# A minibinder against ribosomal protein uL13

The starting design was a helical minibinder of 85 residues, modelled with its first two helices lying against large ribosomal subunit protein uL13.

Target sequence: MAVNVSRVIKTLGDDFTVIDASGHILGRLSSKIAKRLLNGERIVVVNAEKAVITGDKYMVFERYKEKYDRGSKEKGPYFPRHPERIFKRTVRGMLPWKSSRGRDAYRRLRVFMGVPEELQGREFEKIEDALLEKVSKTDKYVTLAEVSRYLGFRGV

Starting binder sequence: GLTPKQRDQLYDVVDEQADNLLERVMERFPNASMKIIERKFQLAIRFFAKKLRKLIKSGNFNKEDVTDEMLDEMVNLVPDDDDDQ

Structure prediction before any mutation:
């Protein structure tokens, strides 16, 4: 059974916030999203592949490749290579591990590559404190799309 | 083993269904912490990948063969015990 984007969004009801991940530092944005999810917000993330990770390009690539290779080849834990799944996994890692609170917060999150047609015309939020150009002077970064391609995903 | 194309197919299907498996794990273990949920989820993924590997290798696999019943079966194979050590 394939996941239908309209159905996935519909499961959140009508009261949700759309956040545009473009140009946002993945870790900072994910932390902000995790806090808002824990407070009960329903959040849809768009343009997940355009989130950025700071650091040396090939050091970042190899860090993600190590996680992916461990899970893909043998007995290590599963690690995704689709950008929207990597994003969602990053937020999951910032939710509390010792209670069902994190589970409930996770259920309020949806993440998409690009902008689904169903969300055209919505207002998109950006988080100033997580925007690369606002919070960092570094020119060393990669997008999640680039990481995903390095892992062998061909959909970006 | 699987050919490179078959391995990519396996991973793409697993990626597509991962959240559905996680949701089912959370439903089956409603009081579990995220730590326990993560362990149970990884087992469900492993069971699912194993089943898909057999189907893909046999040449009989179609994405429509992944059903709610199959996902439920994979999650039901996960042990009940509370192993958070």

All structures and binding outcomes described here are computational predictions, and none comes from an assay.

On binder helix 1, Asp8, Asp12, Asp19 and Glu23 formed salt bridges along a basic stretch of the target comprising Arg81, Arg85, Lys88 and Arg107. Binder Val14, Ala18, Phe41, Gln42 and Ile45 gathered around target Tyr78, while the start of helix 2 rested on target Trp97. Each candidate was made from, and compared with, the best design so far, called the incumbent.

## The start of helix 2

The predicted effect of M34N on binding, judged against the incumbent, was a reduction. Binder Met34 had nestled among target Arg92, Trp97, Gly102 and Arg103, with a backbone hydrogen bond to Trp97. The candidate could not be placed reliably, so its contacts are unknown. A short, polar asparagine probably could not fill the space occupied by a flexible, nonpolar methionine.

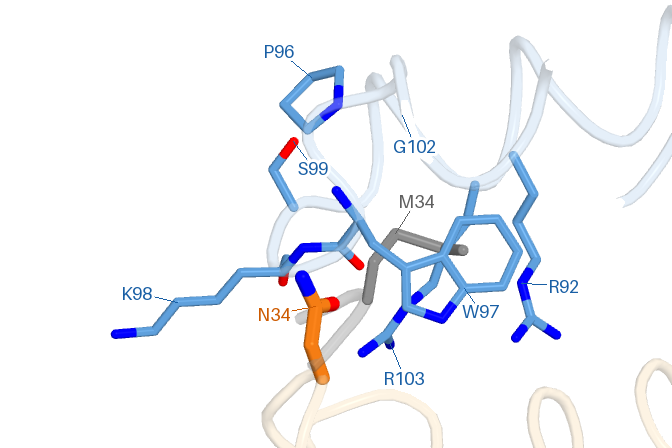
M34N, with the old side chain gray, the new one orange, and target residues including Arg92, Trp97 and Arg103 blue. Here and below, any dashes link polar atoms that lie close in one sampled model; some don't hold up in repeat predictions, and the text doesn't count them.

## Helix 1 near target Ser72 and Tyr78

As far as predicted binding went, Y11E+E16W+A18W was detrimental. Binder Tyr11 had hydrogen-bonded to the backbone of target Ser72, Glu16 had grazed target Val3 and Arg85, and Ala18 had touched target Tyr78. No dependable arrangement emerged for the candidate. Tryptophan may have been too bulky at position 18, but the substitutions cannot be judged separately.

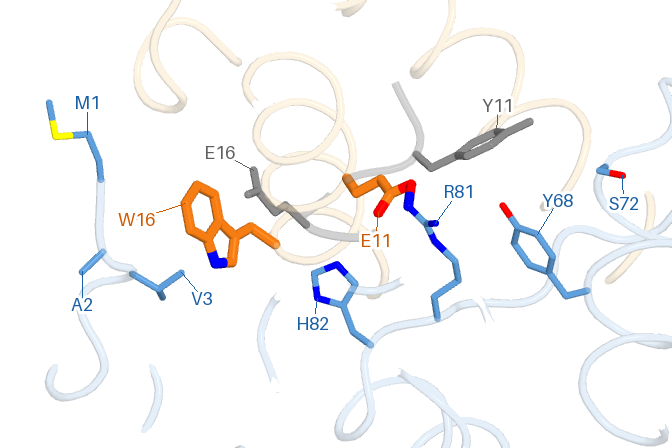
Y11E and E16W, shown with target Val3, Ser72, Arg81 and His82.

Y11F+F29L+F41L amounted to a downgrade in modelled binding. It removed the hydroxyl of binder Tyr11, the Phe29 ring that had brushed target Arg103, and the Phe41 ring that had leaned on target Tyr78. Losing a hydrogen bond or aromatic packing could have mattered, although the new complex was too uncertain to tell.

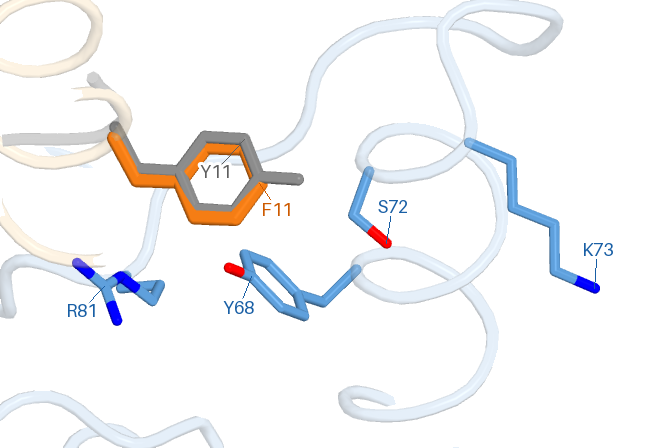
Y11F beside target Tyr68, Ser72, Lys73 and Arg81.

With Y11Q+V14L+A18E introduced, the predicted affinity rose sharply. Binder Gln11 exchanged the Ser72 contact for packing against target Tyr68 and Arg81 and a hydrogen bond to the backbone of target Phe79. Leu14 and Glu18 both stayed against target Tyr78, and Glu18 added salt bridges to target Arg85, Arg89 and Arg92. Nearby, binder Asp12 gained a hydrogen bond to target His82, and Asp15 shifted its packing from target Tyr78 to Pro80.

Placing a carboxylate among arginines plausibly helped, as did an amide able to reach the target backbone, but the credit belongs to the set. This candidate became the incumbent.

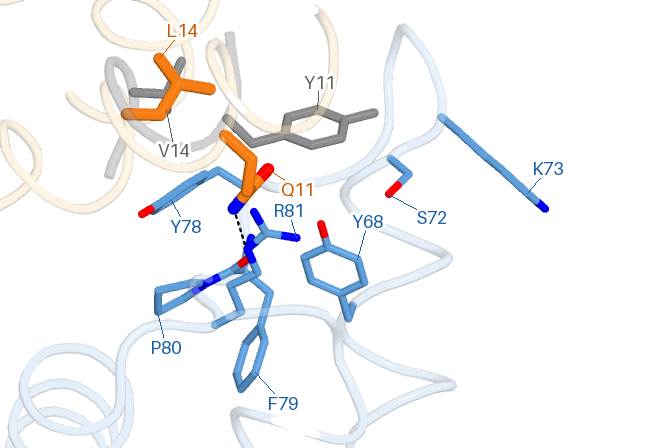
Y11Q and V14L among target Tyr68, Tyr78, Phe79 and Arg81.

## Along helix 1 and around the turn into helix 2

With M26W, affinity for the target was expected to decrease. Binder Met26 had lain against target Arg103 and Arg107, and tryptophan kept both while also reaching target Tyr106. Binder Arg53 gained a salt bridge to target Glu74, but the backbone of binder Ala32 lost its hydrogen bond to Arg103. The rigid ring may have displaced the adjoining loop, a cost that added contacts need not repay.

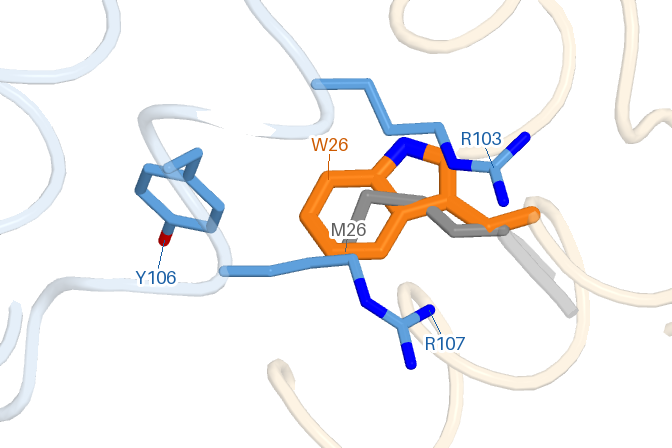
M26W against target Arg103, Tyr106 and Arg107.

The computed effect of Q11W+I37E was a large reduction in binding, and the candidate had no trustworthy placement. The glutamine that had bonded to the backbone of target Phe79 gave way to a bulky ring, while binder Ile37, only marginally in contact with target Arg103, became charged. Either change could have been responsible.

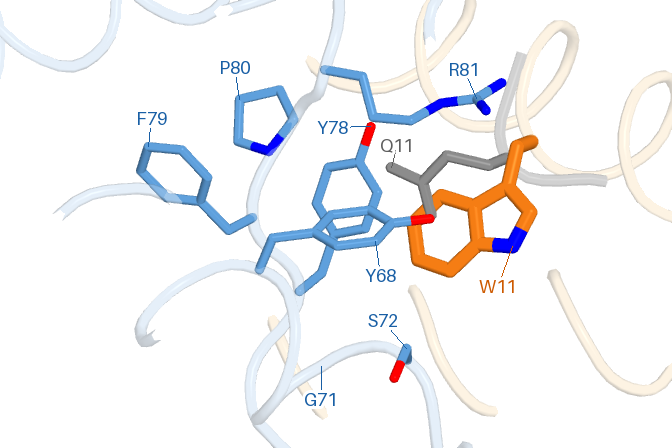
Q11W near target Tyr68, Phe79 and Arg81.

For predicted binding, K35E was neutral, and it was not kept. Binder Glu35 retained the packing and backbone hydrogen bond that lysine had made with target Trp97, although Met34 lost touch with target Gly102. Neither retained contact requires a particular charge, which probably explains why the reversal was tolerated.

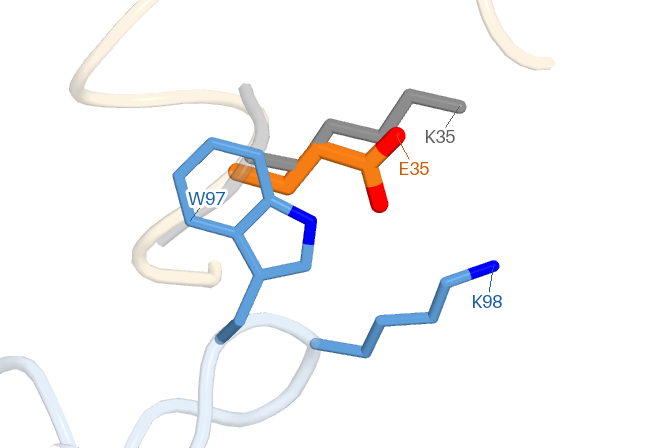
K35E next to target Trp97 and Lys98.

M34Y+E64L came out as a severe downgrade to modelled binding. Binder Tyr34 touched only target Trp97, giving up the rest of methionine's niche, and positions 34 and 35 both lost their backbone hydrogen bonds to that residue. Binder Met26 moved from target Arg107 to Trp97, and Leu64 lacked the faint contact of Glu64 with target Met1. Together with M34N, this suggests a site suited to methionine's shape, though the tyrosine was not tested alone.

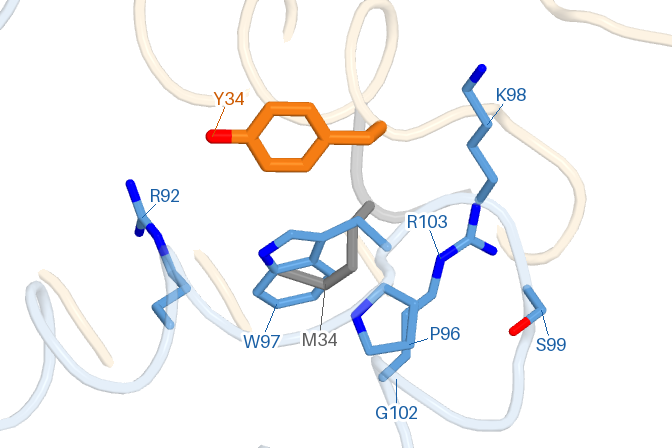
M34Y among target Arg92, Trp97, Gly102 and Arg103.

Once E27D was introduced, the predicted affinity rose. Binder Glu27 had only skimmed target Arg107, whereas Asp27 formed a salt bridge with it. The charge was unchanged, so the shorter side chain probably held its carboxylate in a more useful position. The substitution was carried forward.

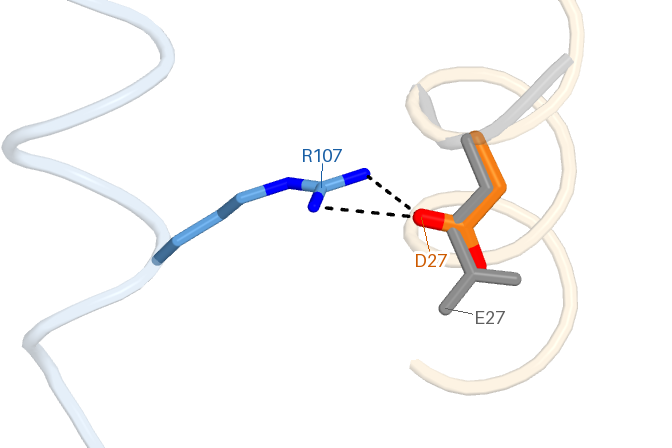
E27D beside target Arg107.

## The basic stretch and the loop beside target Trp97

Given Q11E+D15Q, affinity was expected to decrease steeply. Binder Glu11 still lay against target Tyr68 and Arg81 but lost the hydrogen bond to the Phe79 backbone, consistent with a carboxylate's inability to donate one. Gln15 kept most of the contacts of Asp15, though without its charge. Binder Glu18 and Phe41 also came away from target Tyr78, so the disturbance apparently spread beyond the substituted sites.

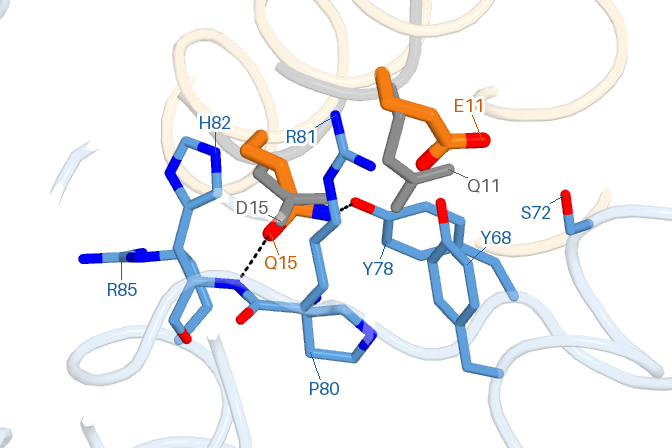
D15Q and Q11E with target Tyr68, Tyr78, Arg81 and His82.

Judged against the incumbent, D12H+E23W brought a large reduction in predicted binding. Binder Asp12 had paired with target Arg81 and hydrogen-bonded to His82, but histidine hardly reached either. Trp23 replaced a salt bridge to target Arg107 with packing on Arg107 and Arg110. A new bridge from binder Asp15 to Arg81 seemingly could not offset the removal of these acids from a basic surface.

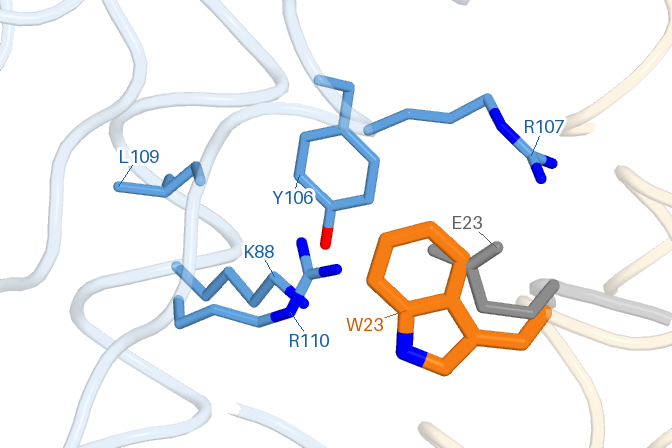
E23W near target Tyr106, Arg107 and Arg110.

As far as modelled binding went, L22M+S33D was beneficial, and both substitutions entered the incumbent. Binder Met22 rested on target Tyr106, as leucine had. In the loop, Ser33 had touched target Lys98 and Ser99, whereas Asp33 touched Trp97 and Lys98. Binder Asp12 also gained packing against target His82. A negative charge near Lys98 may have helped, but no salt bridge appeared there, and the contacts do not reveal which substitution mattered.

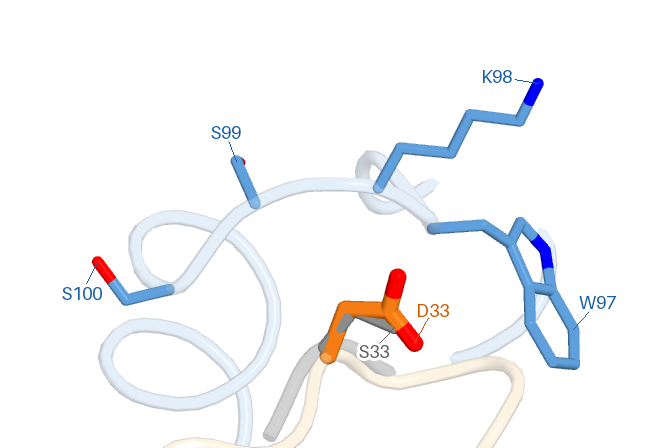
S33D alongside target Trp97, Lys98 and Ser99.

## Target Tyr78 and the surrounding arginines

E16L+E18Q proved a major downgrade to predicted binding. Binder Glu16 had been peripheral, but Glu18 had lain on target Tyr78 and, in this incumbent, formed a salt bridge with target Arg89. Glutamine has nearly the same shape without the charge, so losing that bridge is a reasonable suspect. However, the candidate's position was uncertain, and Leu16 may have contributed.

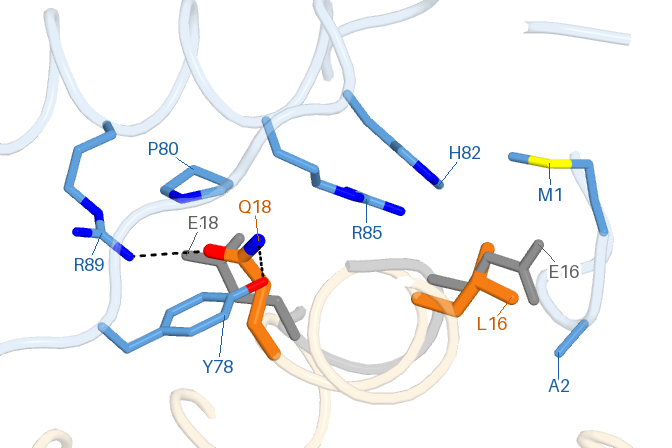
E18Q and E16L with target Tyr78, His82, Arg85 and Arg89.

With E38D+K40H introduced, the computed affinity held steady, and the incumbent stayed. Binder Asp38 preserved glutamate's salt bridge to target Arg92 and its packing on Trp97, suggesting that either length of acid could serve. Neither lysine nor histidine at position 40 engaged the target consistently.

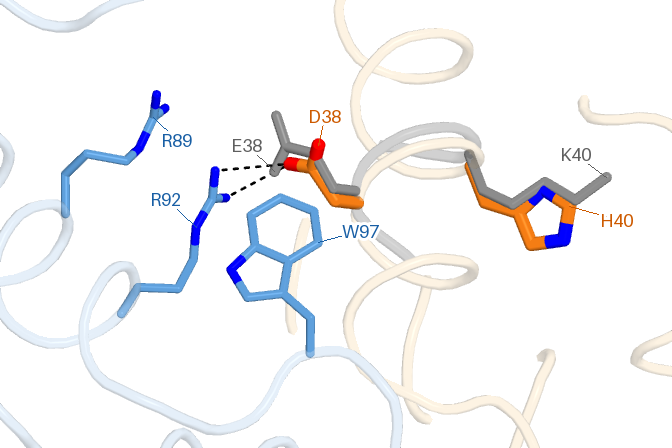
E38D and K40H, shown with target Arg89, Arg92 and Trp97.

In the case of Q11L+F41W+R46Y, affinity was predicted to decrease. Binder Leu11 kept contact with target Arg81 but lost Tyr68 and the Phe79 hydrogen bond. Trp41 extended beyond target Tyr78 to Arg89 and Arg92, while binder Glu18 lost its bridge to Arg89, perhaps because the larger ring intruded. Position 46 remained at the fringe, near target Glu74.

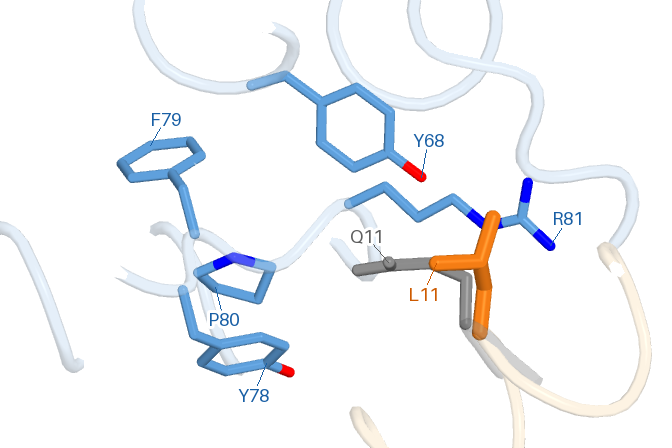
Q11L beside target Tyr68, Phe79 and Arg81.

The effect of Q17R+D19H+D27L on modelled binding was a marked reduction. Binder Asp19 had formed salt bridges with target Arg85 and Lys88 and a hydrogen bond with Tyr106, whereas His19 only packed against and hydrogen-bonded to Arg85. Leu27 gave up the bridge to target Arg107, and position 17 had no lasting contact before or after. The lost charge pairs probably outweighed gains elsewhere, including a bridge from binder Glu38 to target Arg89.

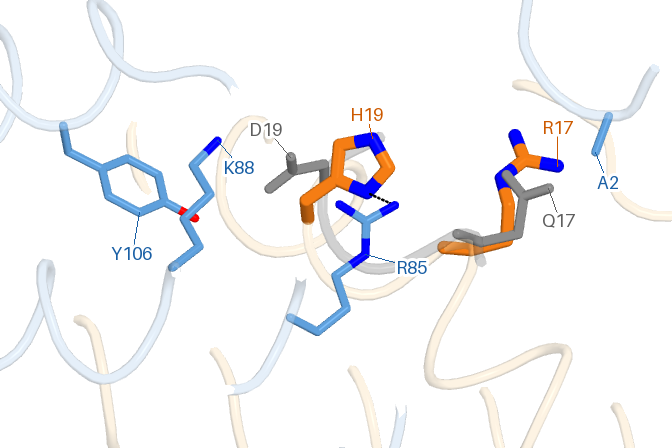
D19H and Q17R with target Arg85, Lys88 and Tyr106.

In terms of predicted binding, Q11N+E18G+K63A was highly detrimental. The shorter binder Asn11 hydrogen-bonded to target Tyr68 but no longer reached Phe79 or Arg81. Gly18 had no side chain to offer target Tyr78 or Arg89, and glycine also tends to destabilize helices. Ala63 lost only a glancing contact with target Met1, making the helix 1 substitutions the likelier causes.

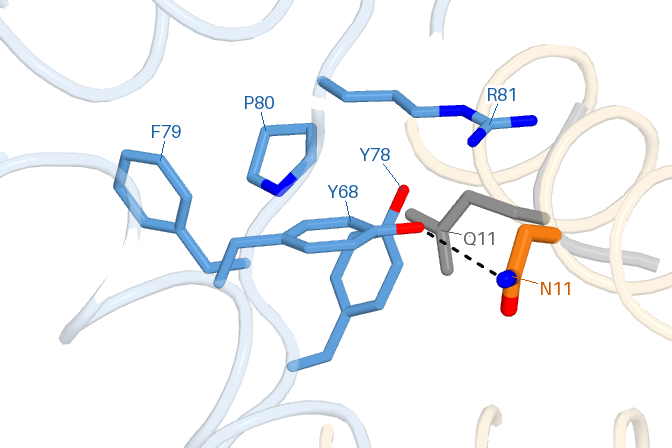
Q11N near target Tyr68, Phe79 and Arg81.

## The interface as a whole

The best design overall carried Y11Q+V14L+A18E+L22M+E27D+S33D. It was predicted to bind far better than the starting design, and its interface was modelled with confidence.

Final binder sequence: GLTPKQRDQLQDVLDEQEDNLMERVMDRFPNADMKIIERKFQLAIRFFAKKLRKLIKSGNFNKEDVTDEMLDEMVNLVPDDDDDQ

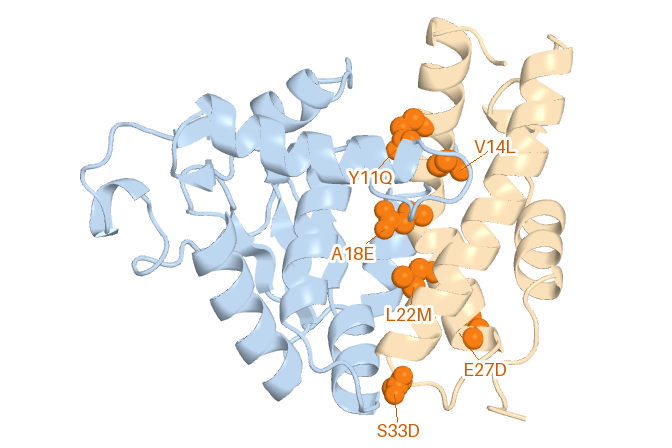
The final complex, with the target pale blue, the binder pale orange, and side chains that differ from the start as orange spheres.

The predictions favored an acidic face on binder helix 1, matched to the target's basic surface: Asp8 and Asp12 at target Arg81, Glu18 at Arg89, Asp19 at Arg85 and Lys88, and Glu23 and Asp27 at Arg107. Every candidate that neutralized one of these acids fared much worse, although each also carried other substitutions, and Asp8 was never varied. Length mattered at position 27, where aspartate was preferred, while either acid seemed acceptable at position 38.

The predictions also favored glutamine at binder position 11, where it could donate a hydrogen bond to the backbone of target Phe79. Binder Leu14, Phe41 and Ile45 gave target Tyr78 a nonpolar surround, with Asp15 and Gln42 supplying hydrogen bonds. Flexible methionines suited positions 22, 26 and 34, and the binder backbone around the turn bonded to target Trp97 and Arg103. On this evidence, the things to avoid are removing acids that face the basic stretch, replacing Gln11 or Met34, and putting a large aromatic ring where a flexible side chain already fits.